Biochemist: The target is a type II toxin-antitoxin system RelE/ParE family toxin from an unclassified Campylobacter, possibly just one domain of it: MRKITYNSRFESEILGIVEFIARRDGFARAEKLYNEIYAKIAKIPYMPFAYRLDPMANDKNTRDLIYKGFVVPFYISSDKIEILGIYKANLWSGGQNYDMP

The starting binder is a 116-residue nanobody, numbered sequentially along its chain: EVKLVESGGGLVQPGGSLRLSCAASGSISFIGSMGWYRQTPGKQRDLVADITSSGNTNYGDSVKGRFTISRDNTKNTVYLQMNSLKPEDTAVYYCYGLVLRLGGYWGQGTQVTVSS

Backbone model:
Amino acid sequence: MRKITYNSRFESEILGIVEFIARRDGFARAEKLYNEIYAKIAKIPYMPFAYRLDPMANDKNTRDLIYKGFVVPFYISSDKIEILGIYKANLWSGGQNYDMP
Amino acid sequence: EVKLVESGGGLVQPGGSLRLSCAASGSISFIGSMGWYRQTPGKQRDLVADITSSGNTNYGDSVKGRFTISRDNTKNTVYLQMNSLKPEDTAVYYCYGLVLRLGGYWGQGTQVTVSS
Repeated sequence: MRKITYNSRFESEILGIVEFIARRDGFARAEKLYNEIYAKIAKIPYMPFAYRLDPMANDKNTRDLIYKGFVVPFYISSDKIEILGIYKANLWSGGQNYDMP
Repeated sequence: EVKLVESGGGLVQPGGSLRLSCAASGSISFIGSMGWYRQTPGKQRDLVADITSSGNTNYGDSVKGRFTISRDNTKNTVYLQMNSLKPEDTAVYYCYGLVLRLGGYWGQGTQVTVSS
């Protein structure tokens, strides 16, 4: 199975999301979401090509994990899965800005 | 193992000051938000203050203007400067912190008593 690596962009972005949720909804809910996202990421290597193609990448090896409105793009190489970032999907058409929960 | 250890609690007269410290120990490189909650017997823990990894602060309404939170990222330590203390500030003060990839942690608490 391919090994998971985390881009520093992802680490920065997940911290920002979790800190925002902690202020809005409390520390316990933020911790729960944090743990759930990492658990979903851990499952990617089982069937990495089953995830949707990233619509912003012109690349068949860049895929998205989608969970609770968050999008986690990742890149599939021969021996690794690189987690590229995380953002909240913007439900408004035409908008491309991050939408914090 | 990661541990959060509070210090600086104690007995102080009304109008006095205390400074709480909370140091994270263990093999950790990065901590996200850190902060303080307080609890009186029979009540829920209430937010006192928190500070993000980037230094953004947030305060509970009852402590704004009197308490100041700060952090030293090189020591993985958060501080709470408590000025103009009142009897209603009497509580057990709990430190918390989010540690990257490891999750959230609470300290054991430190008693603050404001009484003449």

Where do they meet?

Structural biologist: On a mostly helical face of the target, where hydrophobic Leu15, Val18, Phe27 and Tyr34 lie among charged Glu11, Glu19, Arg23 and Glu31. Every structure and binding effect here is computed, not measured. Each step makes substitutions in the reference, meaning the best nanobody so far.

Biochemist: Would Leu102 to Val, in CDR3, be worth keeping?

Structural biologist: No, predicted binding declines, and the reference stands. Leu102 only grazes the target's Tyr34, yet the valine variant has no reliable placement. So slight a contact doesn't explain the loss.

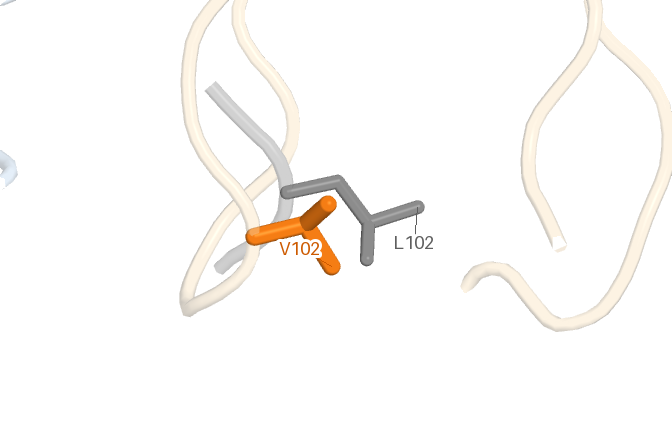
Leu102 to Val, with no target residue near enough to draw; close-ups show old side chains in gray, new ones in orange and target residues in blue. Throughout, dashed lines are the polar contacts of just the one model drawn; the discussion ignores those that don't recur across predictions.

Biochemist: Does Ser33 to Ile with Leu98 to Phe bind more tightly or more loosely?

Structural biologist: More tightly, by prediction, so this becomes the reference. In CDR1, Ile33 trades serine's packing and backbone hydrogen bond with the target's Glu19 for light contacts. In CDR3, Leu98 lies against the target's Val18 and Phe27, while Phe98 reaches Val18, Ala30, Glu31 and Tyr34. The ring plausibly covers more surface, but neither substitution is isolated.

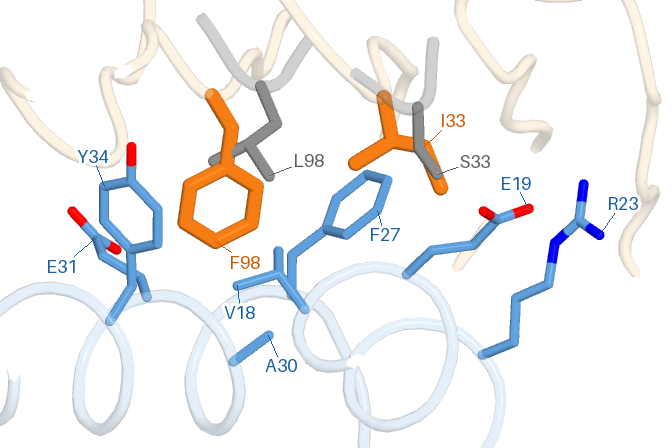
Ser33 to Ile and Leu98 to Phe, with target residues including Val18, Glu19, Phe27 and Tyr34.

Biochemist: How do Phe98 to Val, Leu100 to Tyr and Gly103 to Glu together change binding?

Structural biologist: They erode it severely in the prediction, leaving no dependable pose. Valine is much smaller than Phe98, tyrosine adds bulk where Leu100 meets the target's Glu11 and Leu15, and glutamate adds charge near its Tyr34 and Asn35. Any could be responsible; none is kept.

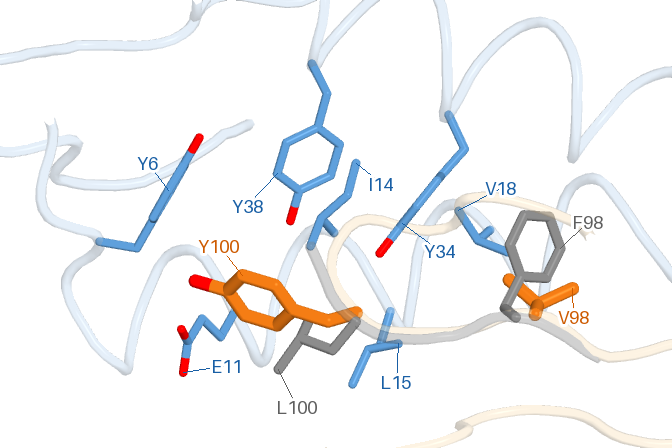
Phe98 to Val and Leu100 to Tyr, overlaid on the earlier pose, near the target's Glu11, Leu15, Val18 and Tyr34.

Biochemist: Is Tyr96 to Phe likely to strengthen binding?

Structural biologist: Yes, it is predicted to, and it joins the reference. Both rings, at the base of CDR3, rest against the target's Phe27. Only the hydroxyl goes, so I infer that this spot prefers a nonpolar partner.

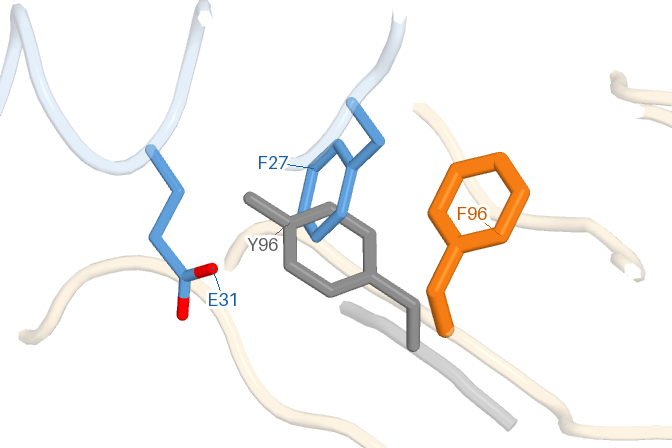
Tyr96 to Phe beside the target's Phe27 and Glu31.

Biochemist: Does Phe98 to Gln push affinity up or down?

Structural biologist: Predicted affinity goes down, so Phe98 stays. In the current reference its ring contacts the target's Leu15, Val18, Phe27 and Tyr34. Glutamine loses Phe27 and puts a polar amide among hydrophobic groups. A new backbone hydrogen bond from the binder's Val99 to Tyr34 apparently cannot compensate.

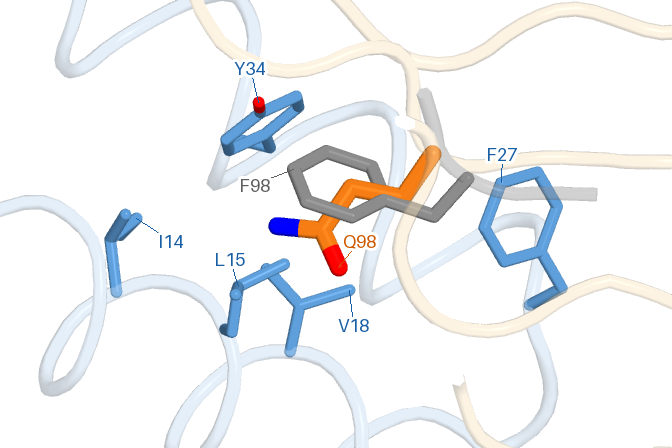
Phe98 to Gln among the target's Leu15, Val18, Phe27 and Tyr34.

Biochemist: If the binder carried Phe30 to Trp and Gly104 to His, would binding get stronger?

Structural biologist: No, it is expected to weaken, and both are dropped. In CDR1, Trp30 leaves the target's Leu15 to hydrogen-bond with Glu11. In CDR3, His104 turns glycine's faint contacts into packing on the target's Phe27 and hydrogen bonding with Glu31. However, the binder's Tyr37 loses Phe27 and its Phe98 loses Leu15, which may outweigh the polar gains.

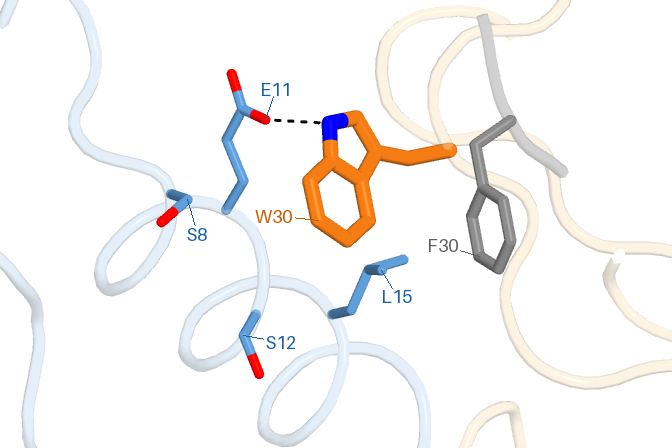
Phe30 to Trp near the target's Ser8, Glu11, Ser12 and Leu15.

Biochemist: Would Phe30 to Glu, Asp50 to Glu and Thr57 to Gln be worth adopting together?

Structural biologist: No, computed binding falls steeply and no trustworthy pose emerges. Glu30 puts charge where a ring meets the target's Leu15. In CDR2, Glu50 lengthens the side chain that forms a salt bridge with the target's Arg23, which Thr57 only brushes. The effects can't be separated.

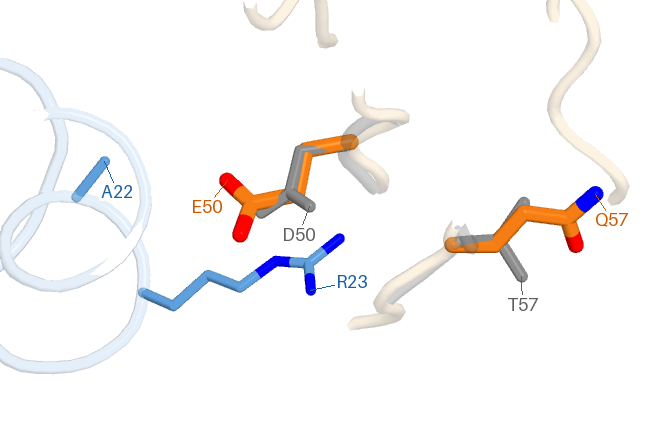
Asp50 to Glu and Thr57 to Gln, overlaid on the earlier pose, by the target's Ala22 and Arg23.

Biochemist: Is binding tighter or looser with Phe98 to Ile and Leu100 to Tyr?

Structural biologist: Looser, as modelled, so neither stays. Tyr100 gains a hydrogen bond to the target's Glu11, and the binder's Val99 a backbone bond to Tyr34. But both substituted positions lose the target's Leu15, and uncovering that hydrophobic side chain may be the cost.

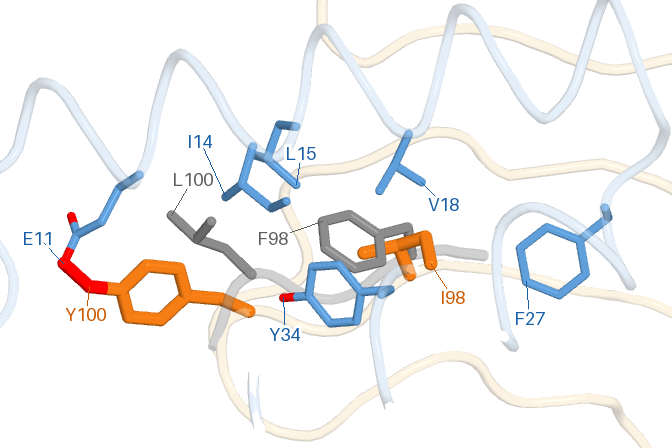
Phe98 to Ile and Leu100 to Tyr, with target residues including Glu11, Leu15, Val18 and Phe27.

Biochemist: What does Gly104 to Ser do to binding?

Structural biologist: It erodes predicted binding sharply, so glycine stays. Serine makes firmer contact with the target's Phe27 and hydrogen-bonds to Glu31, but the binder's Trp106 loses its own bond to Glu31, and Ile33 comes off Phe27. Perhaps a side chain here disturbs its neighbours, which would also fit the histidine variant.

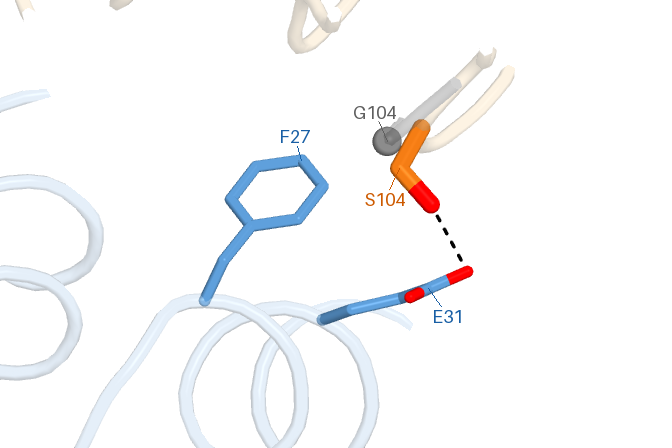
Gly104 to Ser beside the target's Phe27 and Glu31.

Biochemist: Is Thr57 to Trp likely to strengthen binding?

Structural biologist: No, the prediction is neutral, and Thr57 remains. Either residue only skims the target's Arg23, so the large ring seems to find nothing to grip.

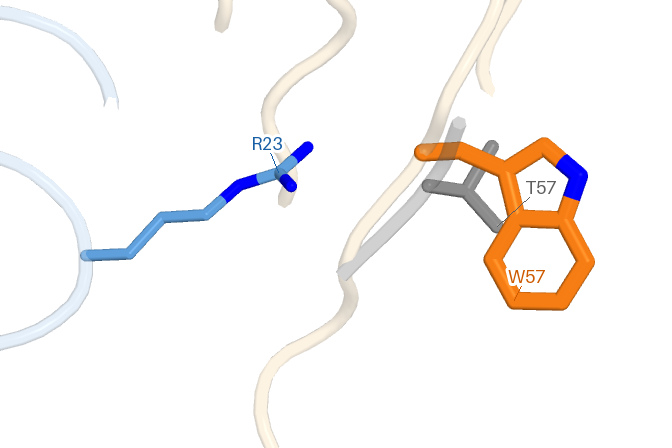
Thr57 to Trp near the target's Arg23.

Biochemist: Which way do Asp50 to Ser and Phe98 to Asp move affinity?

Structural biologist: Far down in the prediction, with no credible pose, so both are discarded. Serine cannot form the salt bridge to the target's Arg23, and aspartate brings charge to the patch around its Val18 and Phe27. Either could be costly.

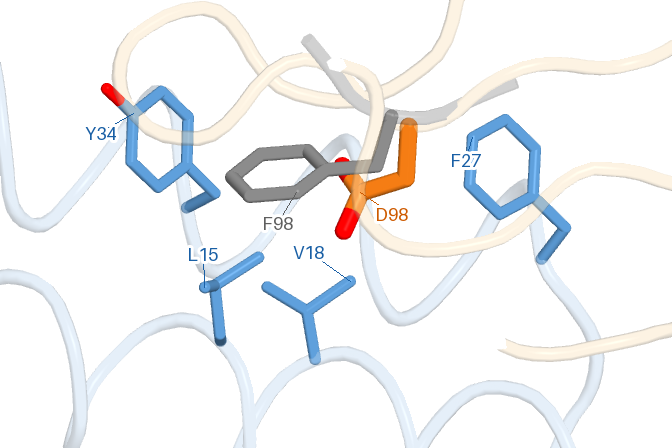
Phe98 to Asp, overlaid on the earlier pose, among the target's Leu15, Val18, Phe27 and Tyr34.

Biochemist: With Phe30 to Tyr, Phe96 to Ile and Tyr105 to Leu, would binding get stronger?

Structural biologist: No, modelled binding stays about the same, as does the reference. Tyr30 keeps the target's Leu15, Ile96 keeps Phe27, and position 105 in CDR3 remains peripheral. The binder's Phe98 gains Ala30 and Glu31 but loses Leu15, while Ile33 loses Phe27. These shifts may cancel.

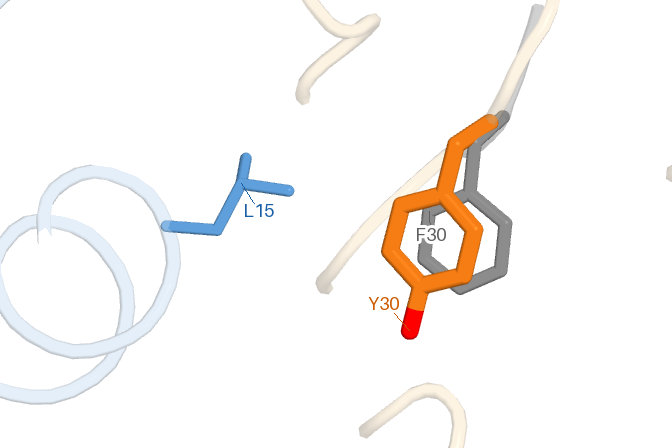
Phe30 to Tyr beside the target's Leu15.

Biochemist: Would Phe98 to Tyr be worth keeping?

Structural biologist: No, predicted binding drops heavily, and the binder has no convincing placement. Phenylalanine sits among the target's Leu15, Val18, Phe27 and Tyr34. I infer that an added hydroxyl lacks room or a hydrogen-bond partner there, consistent with glutamine also faring poorly.

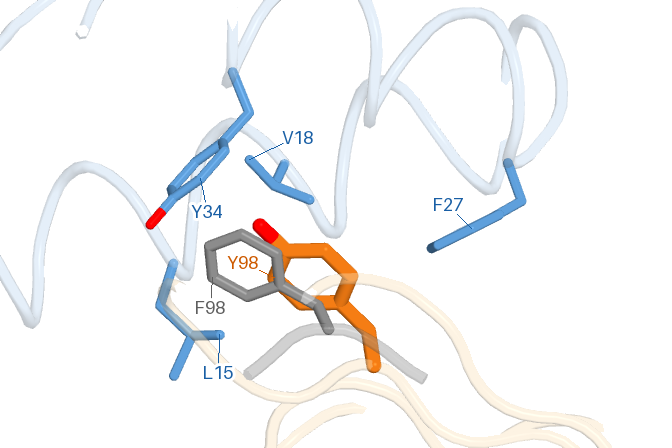
Phe98 to Tyr among the target's Leu15, Val18, Phe27 and Tyr34.

Biochemist: Does a variant with Phe30 to Val, Gly32 to Tyr and Asp50 to Ile bind more tightly or more loosely?

Structural biologist: Far more loosely, by prediction, without a reliable pose; the reference holds. Ile50 removes the charge that pairs with the target's Arg23, while the CDR1 substitutions shrink one neighbour of its Leu15 and enlarge another. No single cause can be assigned.

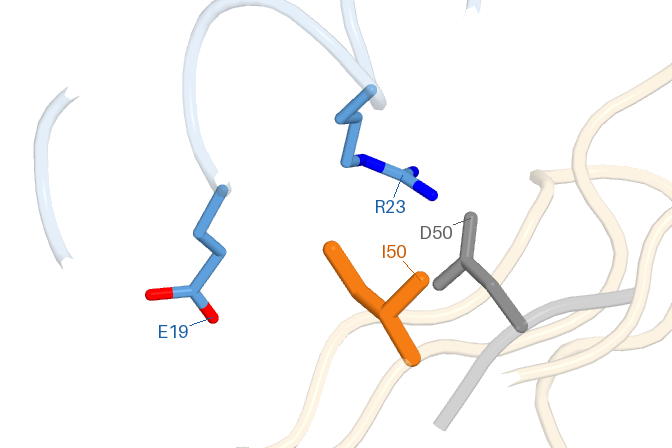
Asp50 to Ile near the target's Glu19 and Arg23.

Biochemist: How do Gly32 to Asp, Asp50 to Pro and Gly97 to Asp affect binding?

Structural biologist: They greatly erode computed binding and are set aside. The nanobody docks differently: Pro50 meets the target's Leu15 instead of Arg23, Asp32 drifts from Leu15 to Tyr34, and Asp97 in CDR3 loses glycine's light touch on Phe27. The missing salt bridge and new charges may all contribute.

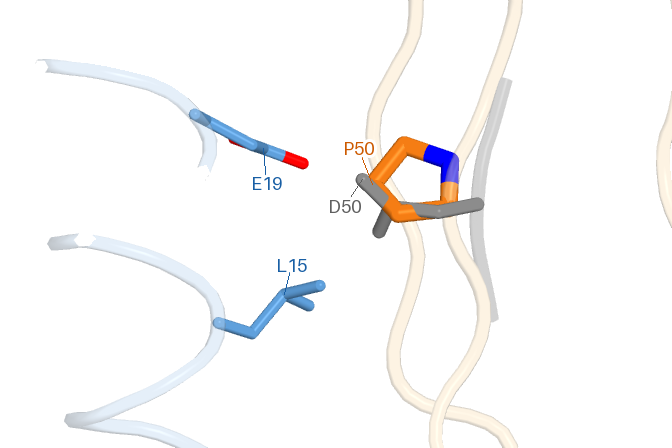
Asp50 to Pro, with the old binder overlaid on the new pose, near the target's Leu15 and Glu19.

Biochemist: Is Arg101 to Tyr likely to strengthen binding?

Structural biologist: Yes, the prediction improves, making this the reference. In CDR3, Arg101 offers a salt bridge to the target's Glu11. Tyrosine hydrogen-bonds to that glutamate, nestles against Tyr6, Phe10 and Tyr38, and makes a backbone hydrogen bond with Tyr34. Aromatic packing appears to be worth more here than the charge pair.

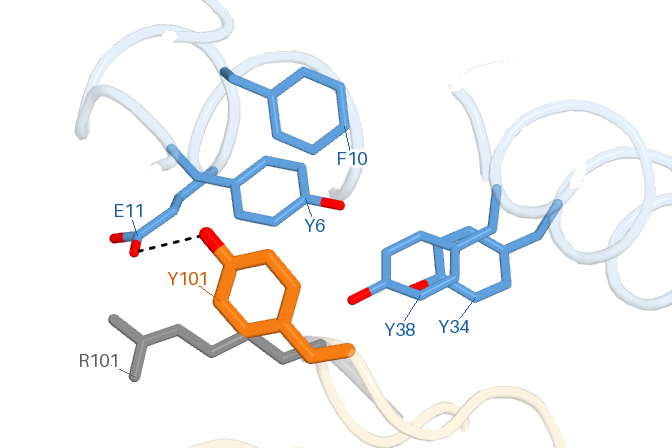
Arg101 to Tyr among the target's Tyr6, Phe10, Glu11, Tyr34 and Tyr38.

Biochemist: Does Asn56 to Asp push affinity up or down?

Structural biologist: Neither, the prediction suggests, so Asn56 stays. This CDR2 position keeps its backbone hydrogen bond with the target's Arg23, while another hydrogen bond becomes a salt bridge. With the binder's Asp50 already paired there, a second charge may add little.

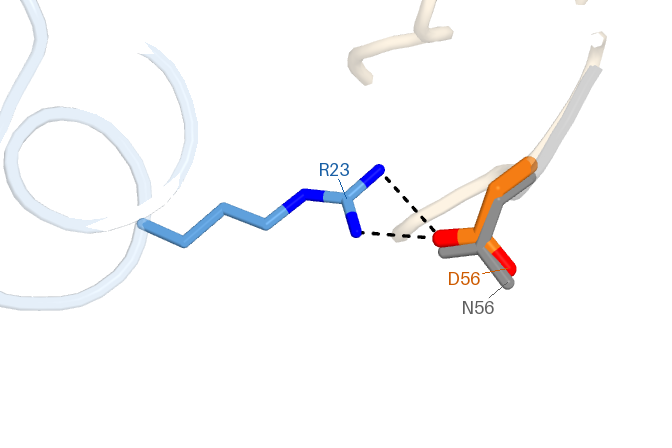
Asn56 to Asp beside the target's Arg23.

Biochemist: If the binder carried Phe30 to Ile, Leu102 to Ser and Tyr105 to Phe, would binding get stronger?

Structural biologist: Yes, it is expected to, and all three enter the reference. Ile30 touches the target's Leu15 more lightly than phenylalanine does, and positions 102 and 105 remain marginal. The binder's Leu100 shifts from the target's Leu15 to Tyr34. These contacts don't clearly explain the gain or single out a substitution.

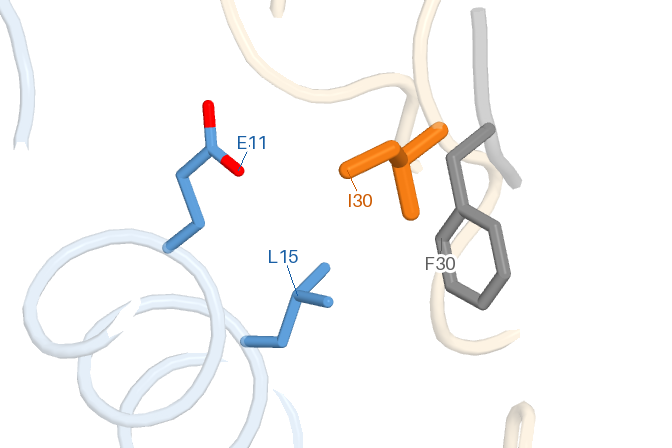
Phe30 to Ile near the target's Glu11 and Leu15.

Biochemist: Would Tyr101 to Arg be worth adopting in this background?

Structural biologist: No, predicted binding declines steeply, so Tyr101 stays. Arginine restores the salt bridge with the target's Glu11 and keeps the backbone bond to Tyr34, but gives up packing on Tyr6 and Tyr38. The binder's Leu100 also loses Tyr34, and its Asn58 loses Arg23. Again, the ring seems to matter more than the charge.

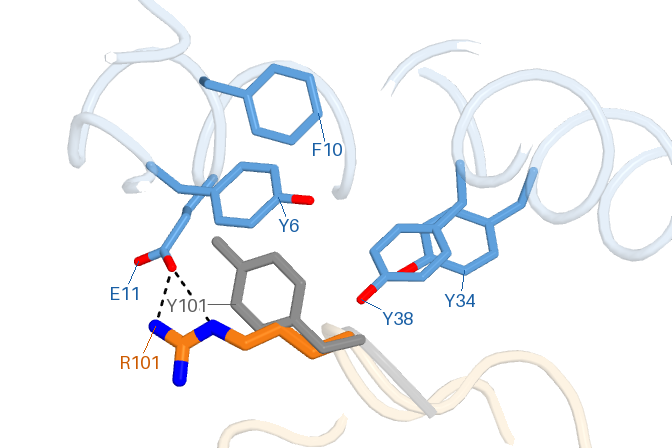
Tyr101 to Arg among the target's Tyr6, Phe10, Glu11, Tyr34 and Tyr38.

Biochemist: Which design is best overall?

Structural biologist: The one carrying Ile30, Ile33, Phe96, Phe98, Tyr101, Ser102 and Phe105. It has a confidently modelled interface and is predicted to bind far better than the start: EVKLVESGGGLVQPGGSLRLSCAASGSISIIGIMGWYRQTPGKQRDLVADITSSGNTNYGDSVKGRFTISRDNTKNTVYLQMNSLKPEDTAVYYCFGFVLYSGGFWGQGTQVTVSS

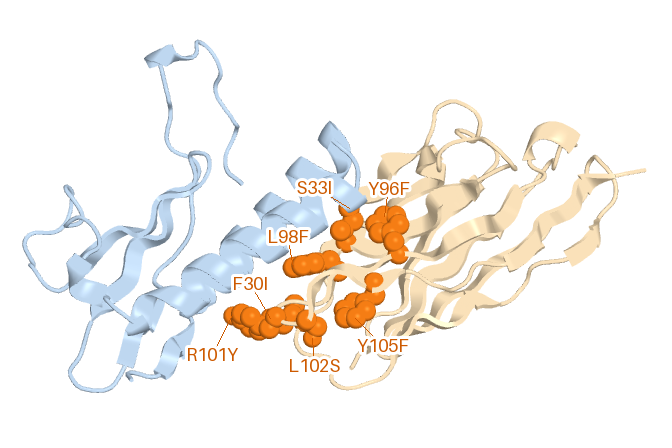
The final complex, with the target in pale blue, the binder in pale orange and side chains that differ from the start as orange spheres.

Biochemist: So what does this target want from a binder?

Structural biologist: The predictions favor nonpolar cover for its hydrophobic centre. The binder's Phe98 spans the target's Leu15, Val18, Phe27 and Tyr34, while Phe96, Ile33 and the framework's Tyr37 and Trp106 gather around Phe27. Position 96 does better with phenylalanine than tyrosine. Position 101 favors tyrosine, which combines packing on the target's Tyr6 and Tyr38 with a hydrogen bond to Glu11; Leu100 packs alongside.

For the target's Arg23, the predictions favor retaining the binder's Asp50, supported by asparagine or aspartate at 56. Every variant replacing Asp50 fares much worse, although each carries other substitutions too.

They disfavor polar groups at 98, even a hydroxyl, as well as arginine at 101 and replacing Gly104. Extra bulk at 57 brings no expected gain, and neither do new hydrogen bonds that come at the expense of hydrophobic packing.